# Reshaping a minibinder against a corrinoid adenosyltransferase

The target is a corrinoid adenosyltransferase from Leptospiraceae; the sequence shown may be one domain of it.

Target: MKIYTKTGDKGQTSLASGKRVSKSSPKVDLYGTCDELNSTVGIVISFLPEGSKIISDLTQIQNILFELGSELAGYKNQERESALLQSDVQFLENSIDKMQESLSPIKNFILPGGSQPSSFLHLSRTICRRLERKMVLAIETGDSIPEISIQYINRLSDYFFVAARFSNFENGLQDIFWEAR

Starting binder: DEESEDEEEADELDREFTELLAKVFAAMDKVEDNPEAERKLSELFAEIAQIIREGKENGRPNRKVRREIIKILKKIWKILKEALEKKEDDDDS

This is the structural model for those sequences.
Amino acid sequence: MKIYTKTGDKGQTSLASGKRVSKSSPKVDLYGTCDELNSTVGIVISFLPEGSKIISDLTQIQNILFELGSELAGYKNQERESALLQSDVQFLENSIDKMQESLSPIKNFILPGGSQPSSFLHLSRTICRRLERKMVLAIETGDSIPEISIQYINRLSDYFFVAARFSNFENGLQDIFWEAR
Amino acid sequence: DEESEDEEEADELDREFTELLAKVFAAMDKVEDNPEAERKLSELFAEIAQIIREGKENGRPNRKVRREIIKILKKIWKILKEALEKKEDDDDS
């Protein structure tokens, strides 16, 4: 029995793969950021009215983020290289396109503080961009992160931006068009 | 002057919420790799989601729910501010 494994040495935590790693290791860091992102998506869902058309999108996104987080923590799906599929990226693209059909072209400043769902979608986008940067750095330092996972996170950032605008649109067209005189 | 007032909500609580969220949003964009801060933030974000869900279920007034969220956003802001300072808490304390 190793002497230092009893406490996890205060800097160690367990991952989905059963390996014990340092809290500062790249895998723990990626998982933590992915979990942080998933929590902010949960806040968005909590703020959305029951009839919101993007609740099902965000629920699916939470499921994919859970699978991605497990992958980033070292768990491998035994059936394929990544838990994510190209169809997951296509879903985001289709959802973005559908929302954009309802939105006006961007002609004015977009304020981060709109409705509560919109505000937290902007926060989600910020965390999503940070996760992407960390994933890219991990690849550059030798980690094998599937390319599809990078594609998904990159597109998800775009989804959050469009969804933030869309959530304001759903809550009230008046709020979207009200501007300083 | 009239433009600034027209853009602001008339509610002091809404102003505090919006300003605090803007601070949090700006700080989140600047935060570098800090796993301890991120873990604490994940817990606090989950707490916000719970407060909102419980408020809806129990019919709590929106202003009371928002006041509770502001308290948690202040905790988030404090964590982010500390994470942005150089020399982390180990070196400068």

The structures here are modelled, and the reported changes in binding are what a computational model predicts, not what anyone has observed.

## Helix 1 and the face of helix 2 beside it

What happens when the starting design takes two replacements, E2R near the beginning of helix 1 and I48H in the middle of helix 2? Predicted binding is weaker, so the starting design remains the best design so far. The binder's E2 has no lasting contact with the target, and R2 is not placed reliably either. I48 rests against the target's I43, whereas the model cannot settle H48 there. Histidine is more polar than isoleucine, which probably suits a greasy neighbor less well, though the two replacements are not separated.

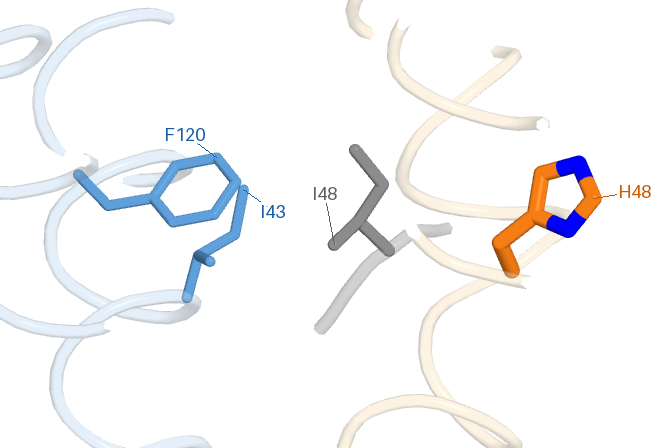
Close-up of I48H laid onto the earlier design's pose, with the old side chain gray, the new one orange, and the target's I43 and F120 blue. These views use one predicted model apiece and draw its polar contacts as dashes; a bond that most other predictions lack is treated as absent in the text.

How does the starting design respond to E7Y and M28K, both on helix 1? The pair brings a predicted loss, and neither replacement is kept. Position 7 makes no steady contact before the change, and Y7 has no dependable placement after it. M28 lies against the target's I127, a contact that K28 does not reliably replace. A likely reason is that lysine's charge is poorly matched to a hydrophobic partner, but E7Y could also contribute.

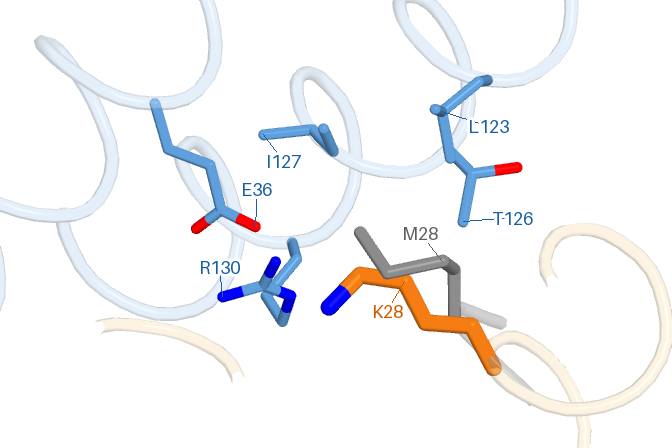
Close-up of M28K, with the target's E36, L123, T126, I127 and R130.

What if F25, further back on helix 1, becomes isoleucine? F25I is predicted to be advantageous, and this mutant becomes the best design so far. F25 sits against the target's P112, H122, L123 and T126. I25 keeps the first three, gives up T126 and picks up S119. The side chain is smaller but still hydrophobic, so perhaps it simply fits this patch better than the bulky aromatic ring does.

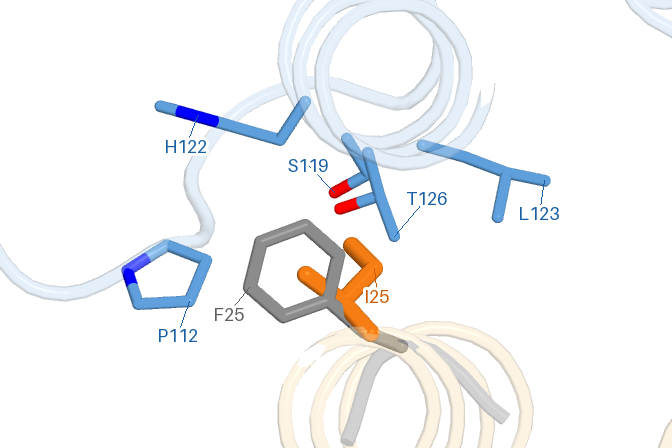
Close-up of F25I, with the target's P112, S119, H122, L123 and T126.

With I25 in place, what do L21G on helix 1 and R66T on helix 3 do together? The pair is predicted to be severely damaging, and the best design so far is unchanged. L21 covers the target's S119 and F120; glycine has no side chain with which to do so. R66 only grazes the target's F47 and Q116, and T66 has no reliable placement. Losing leucine's hydrophobic bulk plausibly hurts, but the mutant does not show how much of the loss belongs to each replacement.

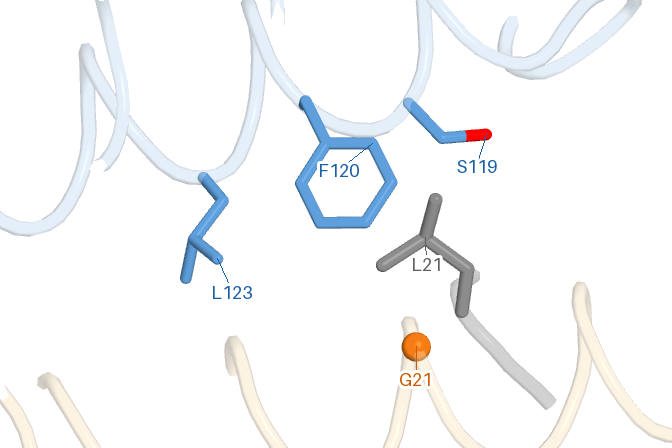
Close-up of L21G, with the target's S119, F120 and L123.

## Helix 2 opposite E36, and the loop before it

What does a lysine do in place of L41, on the part of helix 2 that faces the target's E36? L41K brings a large predicted gain and joins I25 in the best design so far. L41 has only a light touch on E36, while K41 lies against it and forms a salt bridge. The opposite charges offer a simple explanation: leucine cannot answer an acidic residue in that way. Small shifts follow nearby, including the loss of contact between the binder's M28 and the target's T126.

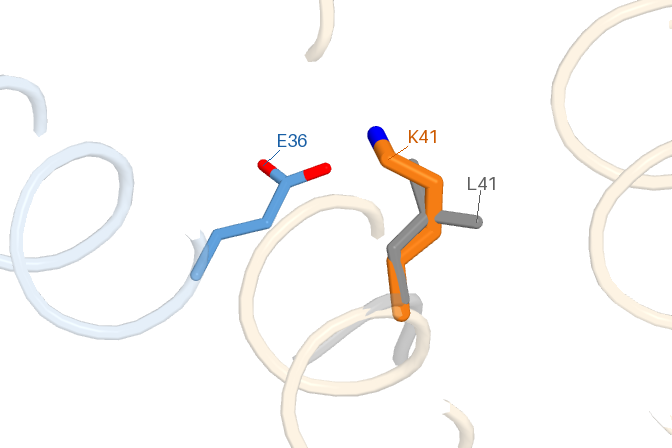
Close-up of L41K, with the old binder laid onto the new pose and the target's E36 shown.

Can the new best design absorb I25G on helix 1 along with D33H in the loop between helices 1 and 2? Predicted binding is far weaker, and both replacements are dropped. I25 is settled against the target's L123, but G25 merely brushes L123 and T126. D33 lies near the target's E36, a like charge, and H33 moves onto R130 instead. The missing hydrophobic side chain at position 25 may well matter, though the effect of D33H is not isolated.

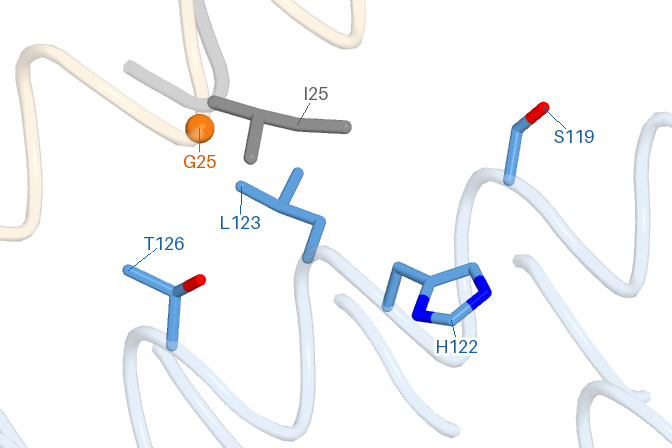
Close-up of I25G, with the target's S119, H122, L123 and T126.

What follows from three replacements at once, L21V and D29S on helix 1 and E32D in the loop? The mutant is predicted to bind more weakly, so the best design so far stands. V21 touches the target's S119 and F120 more lightly than L21 does, and S29 likewise loosens the binder's hold on T126. D32 does gain a salt bridge with the target's R133. Valine is shorter than leucine, which could explain the thinner contact at position 21, but the three effects remain mixed.

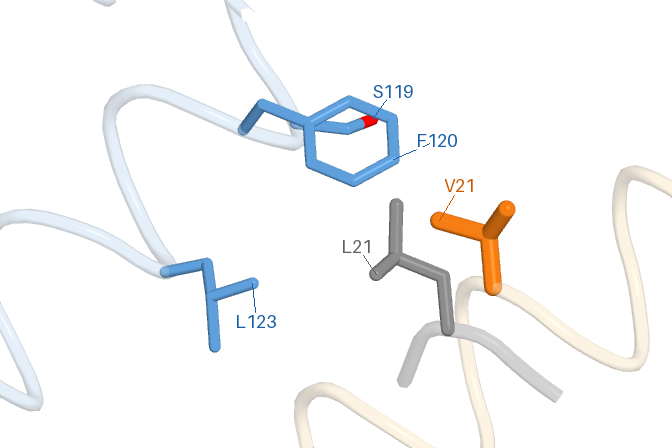
Close-up of L21V, with the target's S119, F120 and L123.

Is there room for a larger side chain at A49, on the stretch of helix 2 that faces the target's I43? A49L is predicted to be tolerated, with binding about the same, and it is not carried forward. L49 keeps the contact with I43 and adds G42. Meanwhile A49's backbone hydrogen bond to the target's S46 disappears, as do some contacts made by the binder's E38 and S42. The extra hydrophobic contact and these losses may roughly cancel.

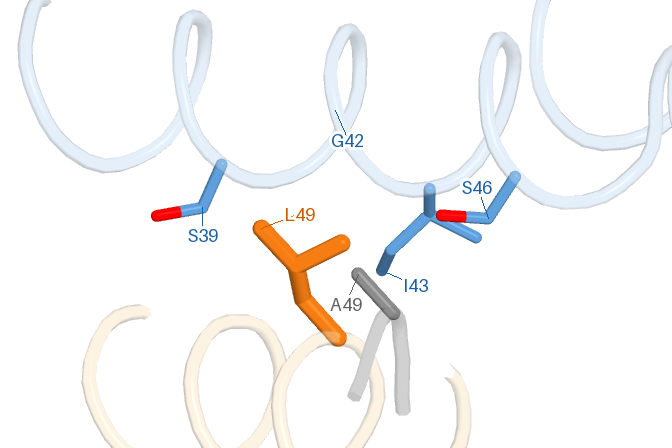
Close-up of A49L, with the target's S39, G42, I43 and S46.

What if S42, on helix 2, is swapped for a tyrosine? S42Y is predicted to be highly damaging, and serine stays. S42 forms hydrogen bonds with the target's D35 and S39 while resting against D35 and E36. Y42 still lies against all three residues but makes none of those hydrogen bonds. Contacts from the binder's D29, E38 and F45 go as well. Tyrosine is much larger than serine, so it may crowd a place where a small polar side chain fits.

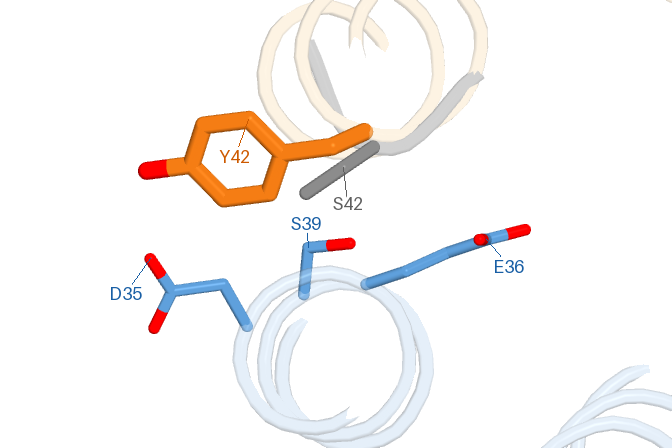
Close-up of S42Y, with the old binder laid onto the new pose and the target's D35, E36 and S39 shown.

## The middle of helix 1 and the far half of helix 2

How does the best design so far fare with D14K on helix 1 and E32D in the loop? Predicted binding is stronger, and both replacements are carried forward. D14 has no steady partner, while K14 forms a salt bridge with the target's D175. D32 only skims R130, R133 and K134. The binder's V65, on helix 3, also comes to rest on the target's F177. Opposite charges make K14 a plausible contributor, but the pair is not split, so the gain cannot be assigned to it alone.

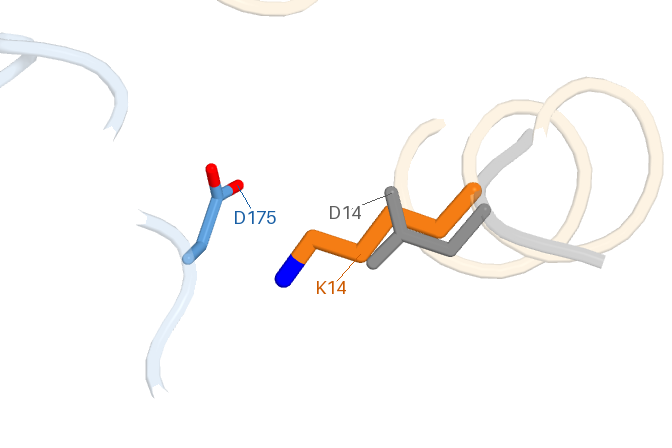
Close-up of D14K, with the target's D175.

What do A46K and K56R, both on helix 2, do to this design? The pair gives a predicted loss and is not kept. K46 gains a salt bridge with the target's D35, where A46 has only a slight touch on S39. R56 keeps K56's hydrogen bonds to the backbone of the target's S46 and L48, but exchanges contact with W178 for contact with S46. Elsewhere, the K14 salt bridge with D175 is lost. That may offset the new one, though the cause stays uncertain.

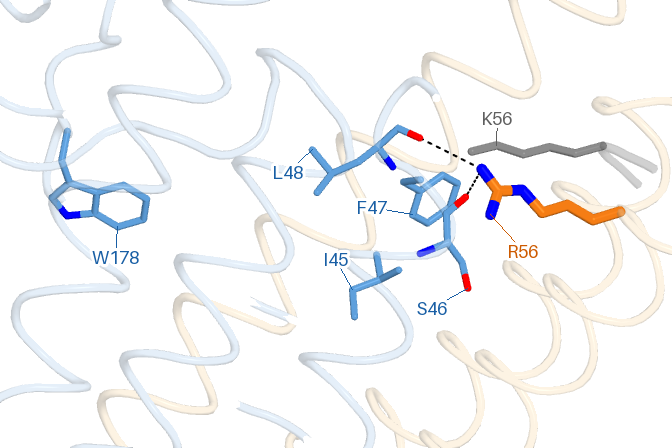
Close-up of K56R, with the target's I45, S46, F47, L48 and W178.

What does A49L do now that the design carries K41, K14 and D32? Here predicted binding is weaker, and alanine remains. L49 again touches the target's G42 as well as I43, but the whole binder shifts in the model. The K14 salt bridge with D175 goes, along with the contacts between the binder's E38 and the target's T33. One possible reading is that leucine's added bulk disturbs the fit, at a cost greater than the value of one more contact.

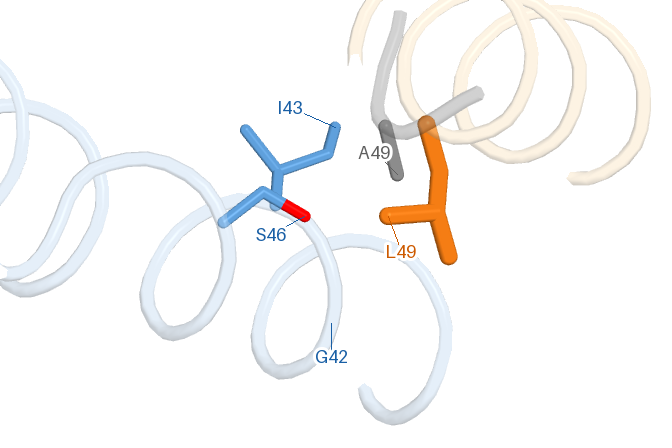
Close-up of A49L, with the target's G42, I43 and S46.

Can a tyrosine stand in for K56, near the end of helix 2? K56Y is predicted to be strongly damaging, and it is left out. K56 forms hydrogen bonds with the backbone of the target's S46 and L48 and rests on W178; Y56 finds no steady contact at all. The K14 salt bridge and V65's contact with F177 also vanish. A long, flexible, charged side chain seems better suited to this spot than a rigid aromatic one.

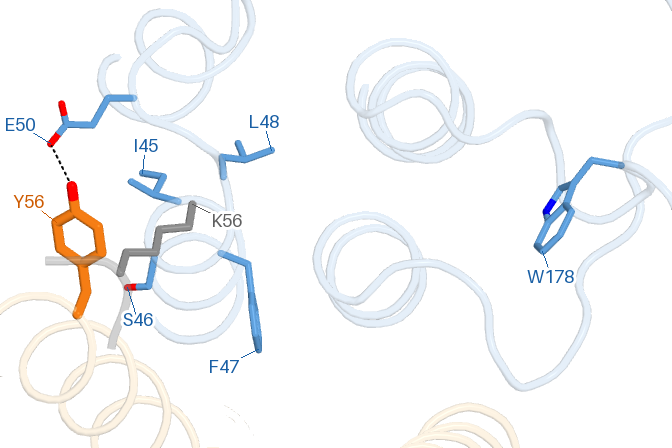
Close-up of K56Y, with the target's I45, S46, F47, L48, E50 and W178.

What comes of N34T in the loop combined with E38M and K56R on helix 2? The trio is predicted to be advantageous, and all three replacements enter the best design so far. Position 34 has no steady contact before or after. E38 forms salt bridges with the target's R130 and K134 but also sits near the acidic D29 and E36; M38 gives up both the attraction and the repulsion, and lies against D29, G32 and E36. R56 keeps the backbone hydrogen bonds to S46 and L48 and trades W178 for F177. Relief from like charges may help, but no single replacement can claim the gain.

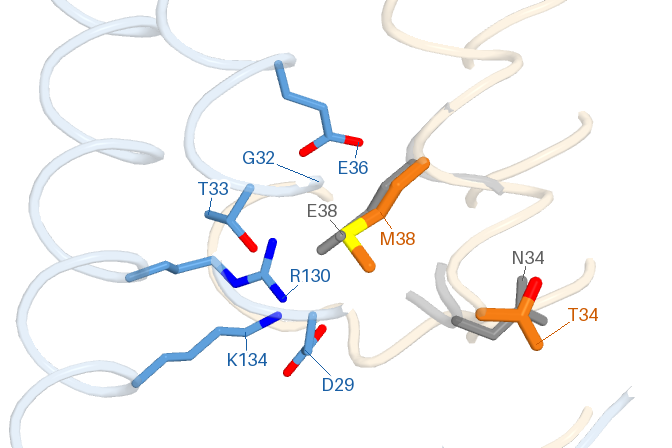
Close-up of E38M and N34T, with the target's D29, G32, T33, E36, R130 and K134.

## Between the two helices, and out to the loops

How does the updated design take M28L on helix 1 with A49L on helix 2? The predicted loss is large, and neither is kept. M28 sits firmly against the target's L123 and I127, whereas L28 touches its surroundings only lightly. L49 adds G42 to I43, as before. The K14 salt bridge with D175 and the contact between the binder's D29 and the target's T126 both disappear. Leucine has a different shape from methionine and may fill this site less well, but A49L clouds the comparison.

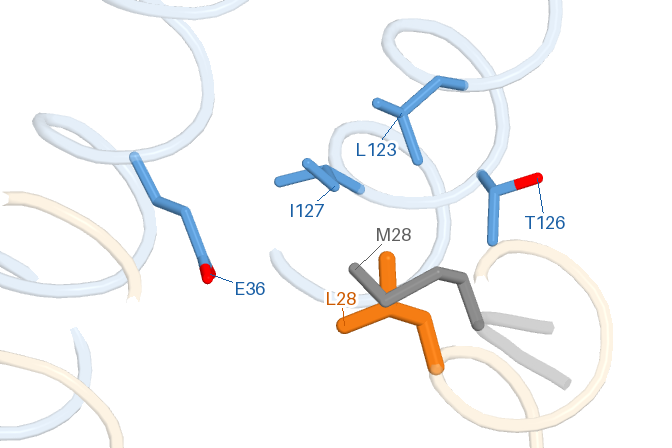
Close-up of M28L, with the target's E36, L123, T126 and I127.

Does one extra carbon matter at D33, in the loop between helices 1 and 2? D33E is predicted to weaken binding, so aspartate stays. D33 lies close to the target's E36, a like charge, while E33 shifts to a faint touch on D29 and R130. The binder's S42 also swaps its hydrogen bond to the backbone of E36 for one to S39. Charge alone would not forecast a loss here, and the contacts do not clearly explain it.

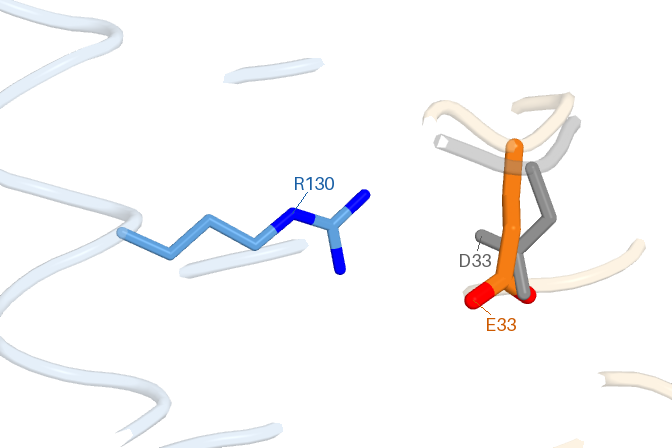
Close-up of D33E, with the target's R130.

What does A49L do by itself in the design that now has M38 and R56? It brings a large predicted loss, and alanine is retained. L49 rests on the target's G42 but no longer on I43. Three more contacts go: K14 with D175, the binder's D29 with T126, and the binder's P35 with V28. Excess bulk at a close-fitting position is again a reasonable inference.

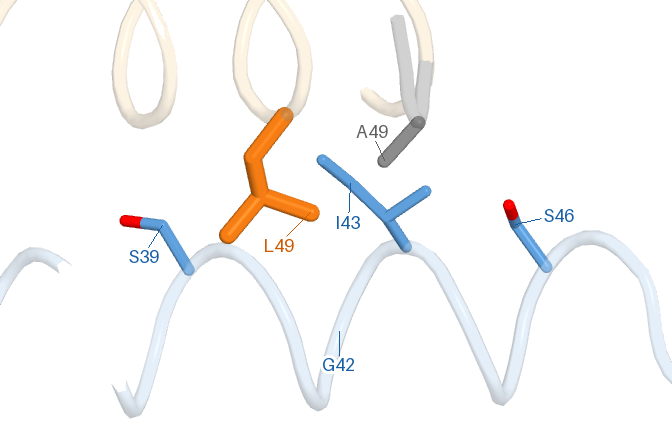
Close-up of A49L, with the target's S39, G42, I43 and S46.

What is the effect of T18I and M28L on helix 1 together with P61F in the loop before helix 3? This mutant is predicted to bind far more weakly, and the best design so far keeps its sequence. On paper the contacts look good: I18 reaches the target's G113, F61 reaches F177 and A180, and L28 still covers L123 and I127. The binder's D29 loses T126 and M38 loses E36, but these changes hardly account for so large a drop, and the three replacements are not separated.

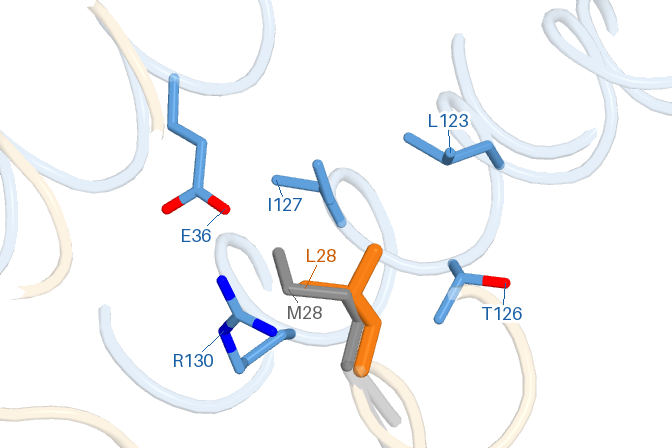
Close-up of M28L, with the target's E36, L123, T126, I127 and R130.

## The whole interface

The overall best is the mutant that brought in N34T, E38M and K56R. Relative to the start it also carries D14K, F25I, E32D and L41K, and its predicted binding is far stronger.

Final binder: DEESEDEEEADELKREFTELLAKVIAAMDKVDDTPEAMRKKSELFAEIAQIIREGRENGRPNRKVRREIIKILKKIWKILKEALEKKEDDDDS

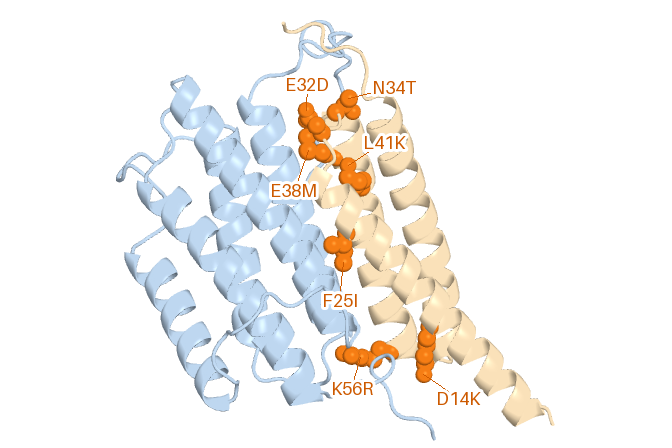
The whole final complex, with the target pale blue, the binder pale orange, and the side chains that differ from the start as orange spheres.

## What this target wants from a binder

The predictions favor a hydrophobic strip on helix 1. Position 21 is best left as leucine and position 28 as methionine, since every mutant that changes them loses, though always with other replacements present. At position 25, isoleucine is preferred to phenylalanine on its own evidence, and a mutant that includes glycine there fares far worse.

On helix 2, the clearest lesson is a lysine at position 41, facing the target's acidic E36. Position 42 favors a small, hydrogen-bonding serine over a bulky tyrosine. Position 49 favors alanine: leucine alone ranges from neutral to strongly damaging as the design around it changes. Isoleucine at position 48 suits the target's I43, and the one mutant with histidine there is weaker.

Position 56 favors a long, positively charged side chain that can hydrogen-bond to the backbone of the target's S46 and L48. Both lysine and arginine do this, and which is better remains open; tyrosine is best avoided. Lysine at position 14, facing D175, and methionine at position 38 both belong to winning combinations, so their individual worth is likely but unproven. In the loop, aspartate at position 33 is preferred to glutamate, for reasons the contacts leave unclear.

The broader caution is that an added contact is not necessarily a predicted gain. Several mutants acquire new contacts and still lose, so it pays to check what the rest of the interface gives up.